The nanobody covered a helical surface of an Hpt domain-containing protein from Rhodobacterales. One side of this surface was rich in aspartate and glutamate, while the other mixed leucine and phenylalanine with small and polar residues.

Target sequence: MIDWNKVHELREDIGREDFSEVVDLFLEEVELTIAALGNADRSMEHDLHFLKGSASNLGFVAFADLCRQGETAASQGNAGKVNVPEIVGIYRDSKDAFLTDFDLKLAG

Starting nanobody: EVQLVESGGGVVQPGGSLRLSCAASGFDFEDAIMSWVRQAPGKGPEWVSYILNDGFFTRYADSVKGRFTISRDNSKNTLYLQMNSLRPEDTALYYCAKPQGGNVRINFDLSSQGTLVTVSS

Modelled complex:
């Protein structure tokens, strides 16, 4: 669900202060995009591409994988087959796991 | 083998602009944090800016904040630095860098040739 080695590497690479800002920005932008996912005025493919890239930065590997699969389906003209409730569900589970285990997994 | 090739340097007057490019190969560019680092004549390397792999989160050294803009195009494996309002103290050999682990503001590999920027009236 979460690749904690990647999360740890990112925090070490950019420092705790910048990492905290990345986490805050990620949660804010992803939740806005998820809330709009599937709306008629938006590109499903573009939104899933953004979600995939952002999720990968923070090691949300299960969420990123579902976003990648949905992006591929949308690019093939199968946007109606994208399981938006599952994508939202995996994001919520991933966020809960990330926040619940944050201090334990990133101790130091 | 990691290869980074910088370009776009030159001689420009104070207040001028330049856009640097960095062509990257030999690693997964879209998964890497990328940096610009500069080295003025007779000085040690100075970190300039970094950008996360998604292209959204950026940071700048105080000396260049508001004047320089880092960007990337992951489809072209290319990193950019737009430099505006250039000053004589910006004169340096500019390198793009892939982090070597640890703090990206300190730990960088400058094995490329770089591109020379000279700001002189």
């Amino acid at each position: 669900m979460i690749d904690w080695n990647k999360v740890h590497e990112l925090r070490e690479d950019i420092g705790r202060e910048d990492f905290s800002e990345v986490v805050d920005l990620f949660l804010e932008e992803v939740e806005l995009t998820i809330a709009a996912l599937g709306n008629a005025d938006r590109s499903m493919e573009h939104d899933l591409h953004f979600l995939k890239g952002s999720a990968s930065n923070l090691g949300f590997v299960a969420f990123a994988d579902l976003c990648r699969q949905g992006e591929t389906a949308a690019s093939q003209g199968n946007a109606g087959k994208v399981n938006v409730p599952e994508i939202v569900g995996i994001y919520r589970d991933s966020k809960d796991a990330f926040l619940t285990d944050f201090d334990l997994k990133l101790a130091g | 083998e990691v290869q980074l090739v910088e370009s776009g340097g030159g001689v420009v007057q104070p207040g001028g602009s330049l856009r640097l490019s960095c062509a990257a190969s030999g690693f997964d560019f879209e998964d890497a944090i990328m940096s610009w680092v500069r080295q003025a004549p007779g000085k040690g390397p100075e970190w300039v800016s970094y950008i996360l792999n998604d292209g959204f989160f950026t940071r700048y050294a105080d000396s260049v904040k508001g004047r320089f803009t880092i960007s990337r195009d992951n489809s072209k494996n290319t990193l950019y630095l737009q430099m505006n309002s250039l000053r004589p103290e910006d004169t340096a050999l500019y390198y793009c860098a892939k982090p070597q682990g640890g703090n990206v503001r300190i730990n960088f590999d400058l094995s490329s040739q770089g591109t020379l920027v000279t700001v002189s009236s």

Numbering runs sequentially along each chain and follows no antibody scheme. All structures and binding outcomes were computed, and none was checked by experiment. Each round modified the best design so far, called the baseline.

Round 1. After I33M/F56I, the binder was predicted to bind about as before. Binder M33 kept the contact that isoleucine had made with target D13 and also reached target I14, while binder I56 lay against target F50 as phenylalanine had. Hydrogen bonds appeared from the binder G102 backbone to target D13 and from binder R105 to the target I14 backbone. These additions brought no clear benefit, and the starting design remained the baseline.

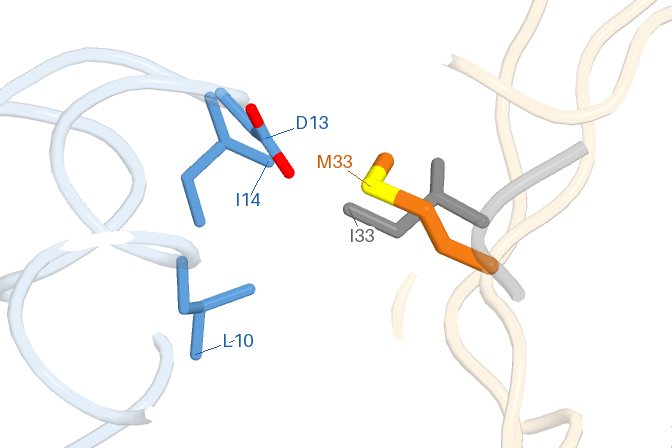
I33M beside target L10, D13 and I14, with the old side chain in gray, the new one in orange and target residues in blue. Each close-up shows one of several predicted models, with close polar atoms joined by dashes; the description keeps to bonds found in a majority of the models.

Round 2. The complex between the target and the R105P variant was predicted to be far looser than the baseline complex. Binder R105 had formed a salt bridge with target D18. Proline removes the charge and restricts the loop backbone, and either could have mattered, but the variant could not be placed reliably on the target. The replacement was dropped.

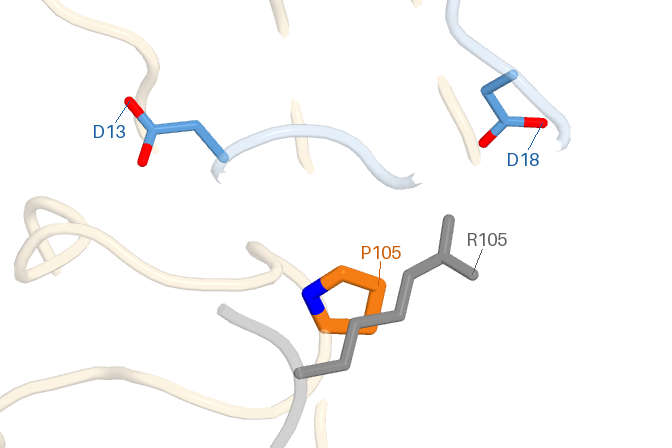
R105P with target D13 and D18.

Round 3. The binder bearing N53W formed a tighter modelled complex than the baseline did. Binder N53 had hydrogen-bonded to target N57, whereas tryptophan rested against target L10, N57 and L58. Its broad ring probably buried nonpolar surface that asparagine could not cover. Nearby, binder D54 switched its hydrogen bond from target N57 to S54, and binder F56 moved from target F50 to V22 and L25. N53W entered the baseline.

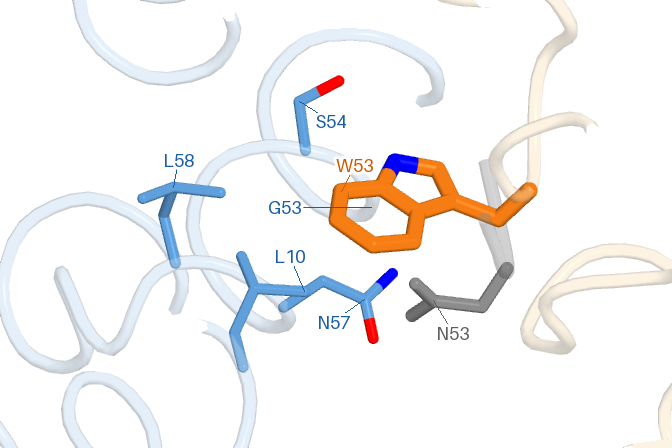
N53W among target L10, G53, S54, N57 and L58.

Round 4. Introducing D31F/D54I raised the predicted affinity. Binder D31 had only grazed target N57, but F31 lay against target H49, F50 and G53, with a hydrogen bond from its backbone to target N57. Binder I54 exchanged the aspartate's hydrogen bond to target S54 for packing against target L25, E29 and F50. Binder W53 took over the bond to target S54, and binder N103 paired backbones with target E12.

Hydrophobic side chains plausibly suited this partly nonpolar patch better than carboxylates, which are costly to bury, particularly on an acidic target. The round did not separate the replacements, and both were carried forward.

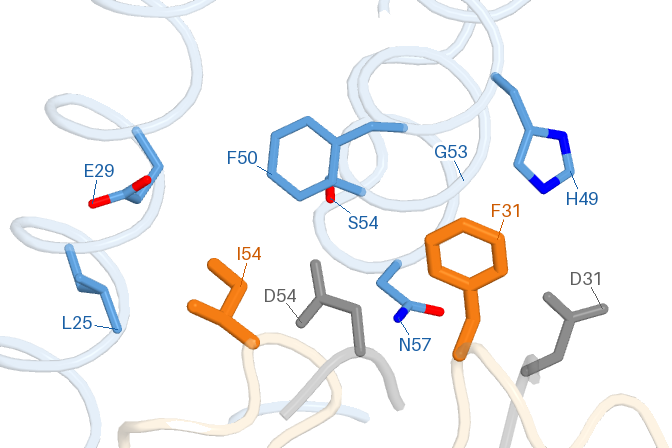
D31F/D54I with target L25, E29, H49, F50, G53, S54 and N57.

Round 5. Set against the baseline, the G102N/N103L variant was predicted to bind more weakly. Binder G102 had skimmed target E12 and D13, while N102 touched target E9 and bonded through its backbone to target D13. Binder L103 also made a backbone hydrogen bond to target D13, but the pairing with target E12 was gone, as was the bond from binder R105 to target I14. Losing a flexible glycine may have distorted the loop, though neither replacement was tested alone. Neither was kept.

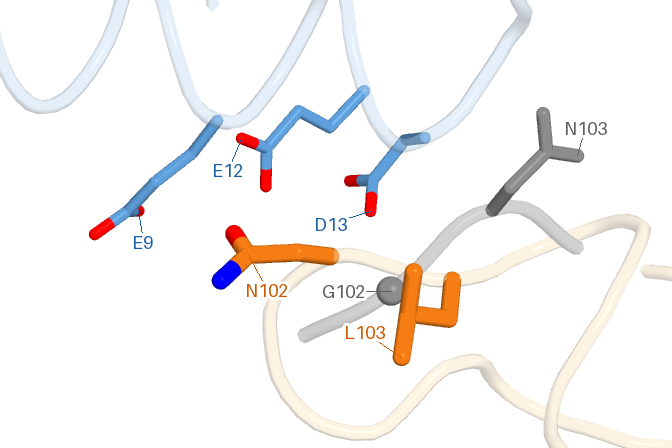
G102N/N103L near target E9, E12 and D13, with the old binder laid onto the new pose.

Round 6. After W53N/R105K, the binder was expected to bind far more loosely. Binder N53 held none of the tryptophan's contacts with target L10, S54 and N57, and the adjacent binder I54 came away from target L25, E29 and F50. Binder K105 retained the salt bridge to target D18 but lost the arginine's links to target E17 and the I14 backbone. Lysine thus preserved the charge without the wider bonding reach of arginine. Either loss could have contributed, and the baseline stood.

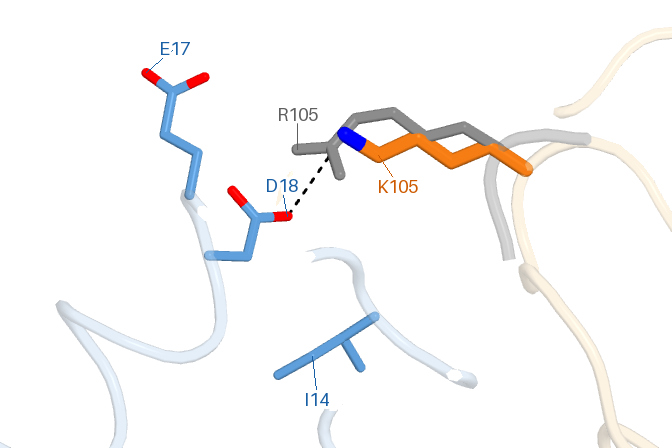
R105K beside target I14, E17 and D18.

Round 7. The complex between the target and the R59Y variant was computed to be much less tight than the baseline complex. Binder R59 had formed salt bridges with target D18 and E21. Tyrosine still touched both but could not balance their charge, which probably explained much of the loss. Binder Y50 also parted from target I14, and binder I54 from target L25 and F50. Arginine was retained.

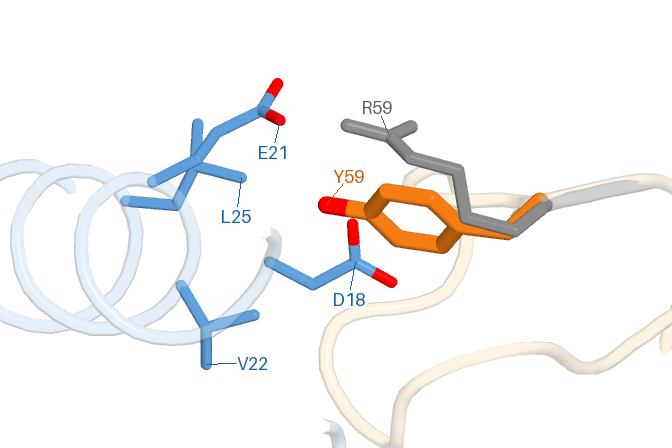
R59Y with target D18, E21, V22 and L25.

Round 8. The binder bearing F31D/R105K formed a far looser predicted complex. Aspartate at binder position 31 gave up the packing against target H49, F50 and G53, and binder K105 again held only target D18. Binder W53 lost target S54, and binder I54 lost target L25. Both ends of the interface had thinned, so the cost could not be assigned to one replacement. The pair was discarded.

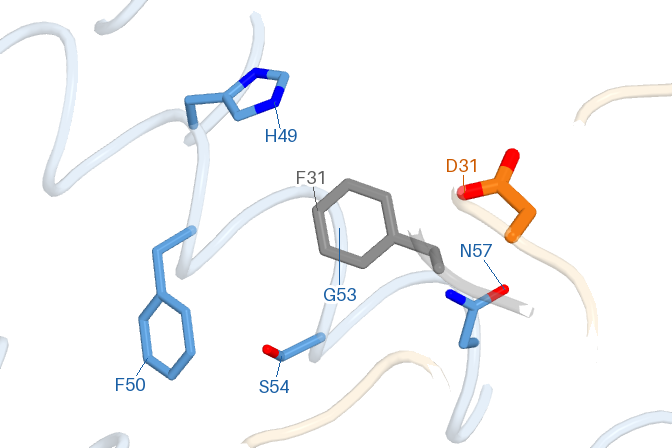
F31D near target H49, F50, G53, S54 and N57.

Round 9. Introducing F31D/F56Y sharply lowered the predicted affinity. Binder D31 kept contact with target G53 and the backbone hydrogen bond to target N57, but no longer covered target H49 or F50. Binder Y56 preserved the packing against target L25 and E29 and added a hydrogen bond to the latter. The missing ring at position 31 therefore seemed the likelier cause, although binder I54 also left target F50 and binder R105 lost its salt bridge to target E17. The baseline was unchanged.

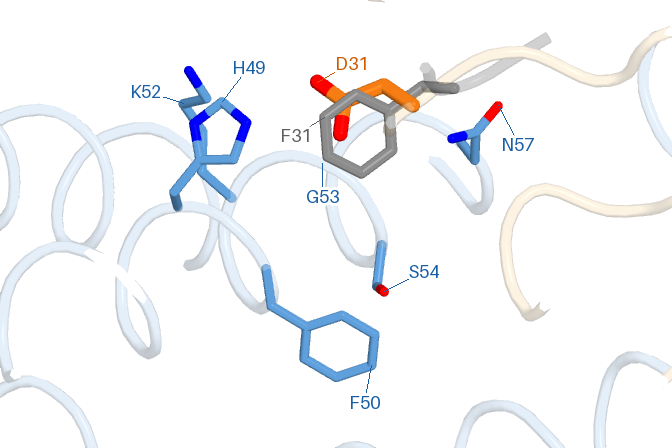
F31D with target H49, F50, K52, G53, S54 and N57.

Round 10. Compared with the baseline, the F31L/I54L variant was predicted to bind much more weakly. Binder L31 reached only target G53. Binder L54 stayed on target L25 and F50 and traded target E29 for F26. Farther away, the bonds from binder N103 to target E12 and from binder R105 to target E17 disappeared. Both replacements were hydrophobic, which suggested that this patch was sensitive to shape too. Neither was adopted.

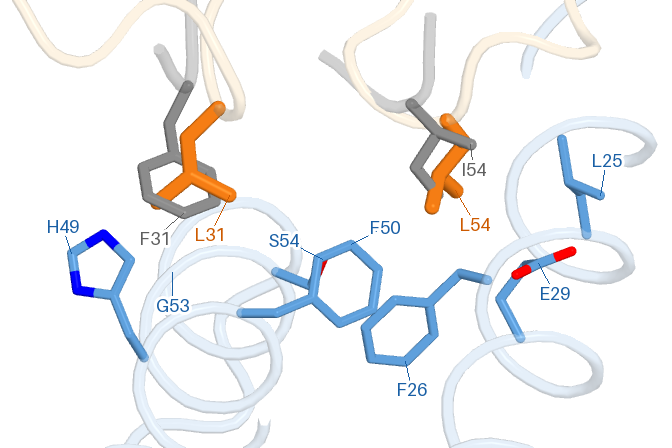
F31L/I54L among target L25, F26, E29, H49, F50 and G53.

Round 11. After F56S/V104I, the binder was predicted to bind more tightly. Binder I104 kept the valine's backbone pairing with target D13 and, being slightly larger, also packed against that residue. Binder S56 merely brushed target L25, where phenylalanine had covered target L25 and E29. Binder W53 regained target L58, while binder N103 lost its bond to target E12 and binder R105 its salt bridge to target E17.

The added packing may have helped, or the smaller serine may have let its loop settle, but these mixed changes did not clearly explain the gain. Both replacements joined the baseline.

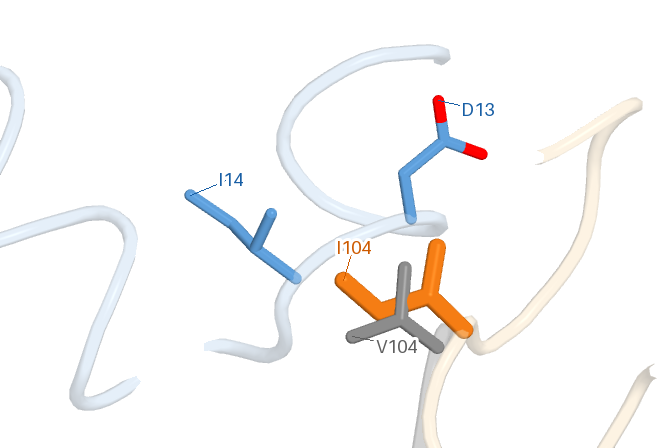
V104I beside target D13 and I14.

Round 12. The modelled complex between the target and the W53E variant was far less tight than the baseline complex. Binder W53 had contacted target L10, S54, N57 and L58 and hydrogen-bonded to that serine, whereas glutamate touched only target N57. Binder F31 shifted from target F50 to K52. A carboxylate was probably a poor match for a site lined with leucines, and a new contact between binder I33 and target L10 did not compensate. Tryptophan stayed.

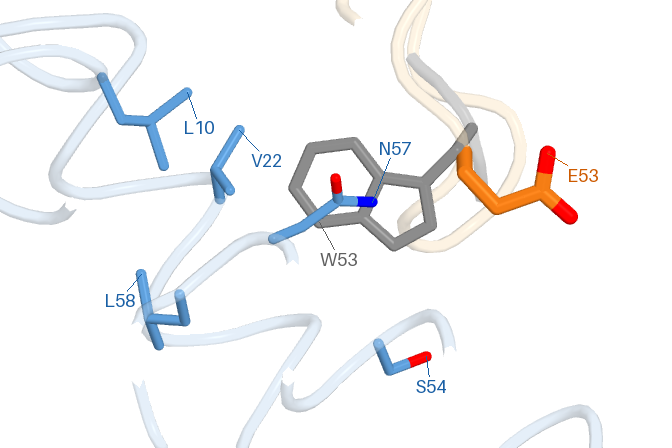
W53E with target L10, V22, S54, N57 and L58.

Round 13. With W53L/R59N in the binder, the complex was expected to be far looser. The replacements removed both the ring that lay against target L10 and L58 and the charge that paired with target D18 and E21. No dependable binding arrangement emerged, so there were no new contacts to interpret. The variant was set aside.

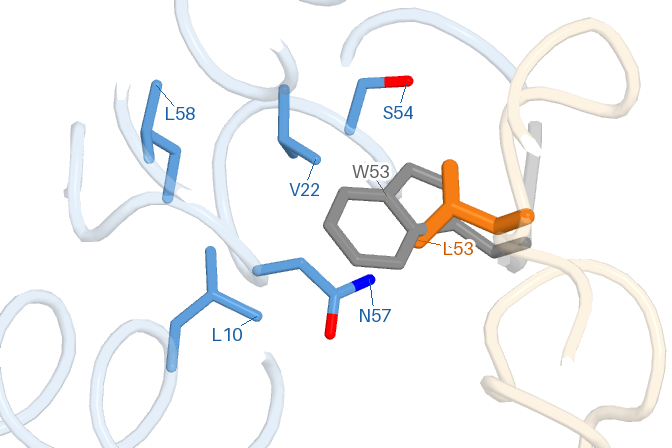
W53L near target L10, V22, S54, N57 and L58.

Round 14. Introducing R59Y into the updated baseline greatly lowered the computed affinity. As in round 7, binder Y59 lay against target D18 and E21 without the salt bridges, binder Y50 lost target I14, and binder I54 lost target L25. A large loss from the same single replacement in two backgrounds supported the idea that these acids needed a positive partner. R59 remained in the binder.

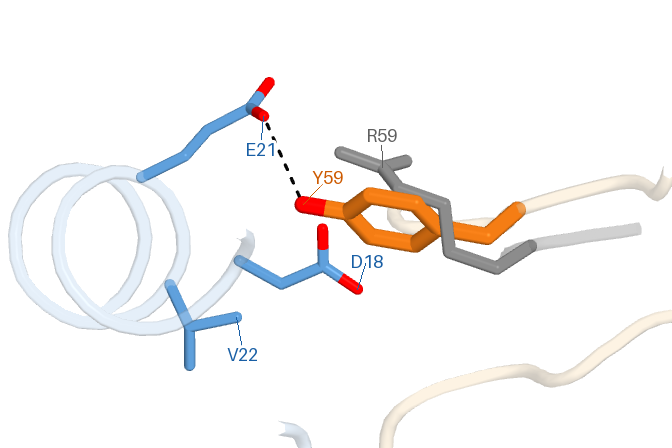
R59Y beside target D18, E21 and V22.

Round 15. Relative to the baseline, the W53L/T58A variant was predicted to bind far more weakly. Binder L53 touched only target G53 and left the tryptophan's site. Binder F31 and I54 both lost target F50, picking up target K52 and F26 respectively. Binder position 58 made no stable contact as threonine or alanine, so the likelier explanation was that leucine could not stand in for the larger ring, though an indirect effect of T58A remained possible. Both were dropped.

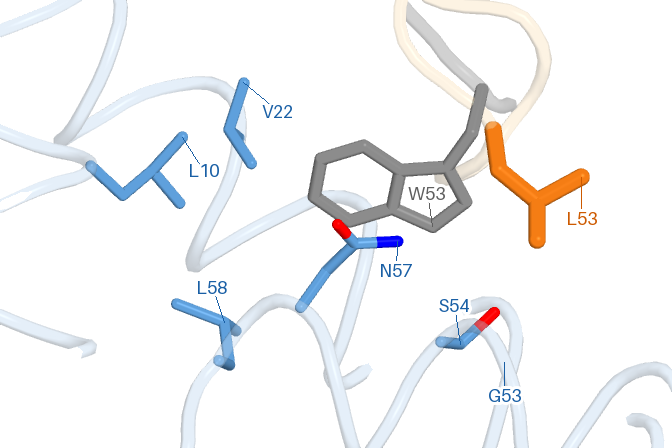
W53L among target L10, V22, G53, S54, N57 and L58.

Round 16. After S56G/R105P, the binder was predicted to bind more loosely. Binder G56 lost only a marginal contact with target L25, but binder P105 lost the salt bridge to target D18 and the hydrogen bond to the target I14 backbone. The backbone bond from binder G102 to target D13 also went. New packing of binder I33 and L52 against target I14 may have cushioned the loss, which was smaller than in round 2. The baseline held.

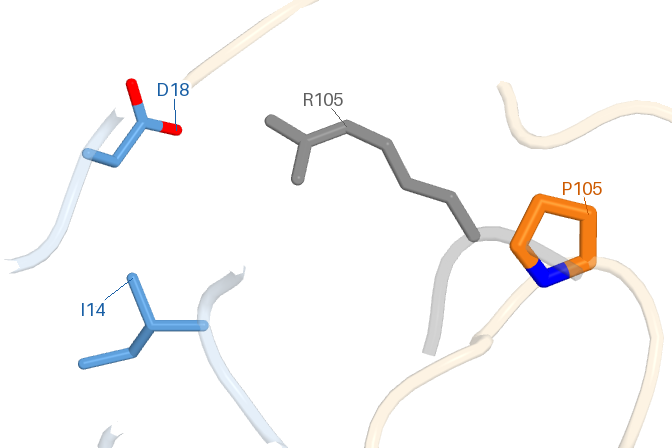
R105P with target I14 and D18.

Round 17. The complex between the target and the L52Y/R105N variant was computed to be much less tight than the baseline complex. Binder Y52 kept the leucine's contact with target V22 and extended to target L25, but binder W53 lost target L58. Short, neutral N105 in the binder reached neither target I14 nor D18. Either replacement could have been costly, and neither was kept.

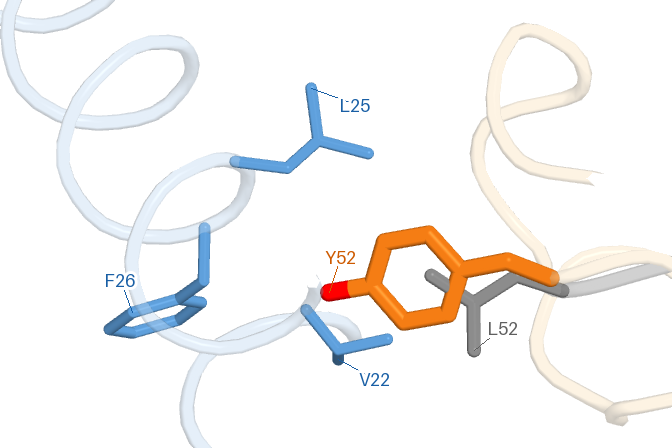
L52Y near target V22, L25 and F26.

Round 18. The binder bearing E30G/L52Y formed a far looser modelled complex. Glycine removed the hydrogen bond from binder E30 to target H49. Binder Y52 again reached target V22 and L25, while binder W53 lost target L10 and L58 and binder F57 lost target L25. Both tyrosine variants had disturbed the neighbouring tryptophan, which suggested crowding, although L52Y was never tested alone. The pair was discarded.

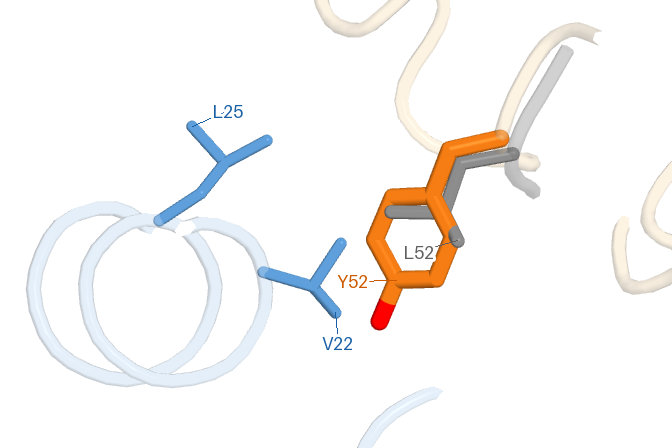
L52Y beside target V22 and L25.

The best design overall came from round 11 and carried D31F/N53W/D54I/F56S/V104I. It was predicted to bind far more tightly than the starting nanobody, with a confidently modelled interface.

Final nanobody: EVQLVESGGGVVQPGGSLRLSCAASGFDFEFAIMSWVRQAPGKGPEWVSYILWIGSFTRYADSVKGRFTISRDNSKNTLYLQMNSLRPEDTALYYCAKPQGGNIRINFDLSSQGTLVTVSS

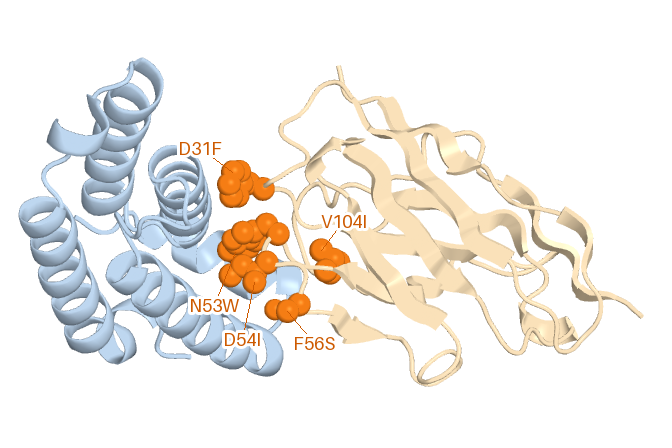
The whole final complex, with the target in pale blue, the binder in pale orange and side chains that differ from the start as orange spheres.

On the target's less polar patch, the predictions favored hydrophobic side chains of particular shapes. The clearest case was binder W53, lying against target L10, N57 and L58 and hydrogen-bonding to target S54. Aromatic binder F31 over target H49, F50 and G53 and branched binder I54 against target L25, E29 and F50 were also favored, though always tested alongside another change.

On the acidic side, the predictions favored arginines, with binder R59 bridging target D18 and E21 and binder R105 holding target D18 and the I14 backbone. Binder I104 paired backbones with target D13 and was favored together with a small serine at binder position 56. Binder Y50, L52 and F57 covered the stretch from target I14 to L25, and binder E30 bonded to target H49.

The predictions argued against acidic or smaller residues at binder positions 31 and 53, against replacing either arginine, and, less certainly, against extra bulk at binder position 52 or changes to binder G102 and N103.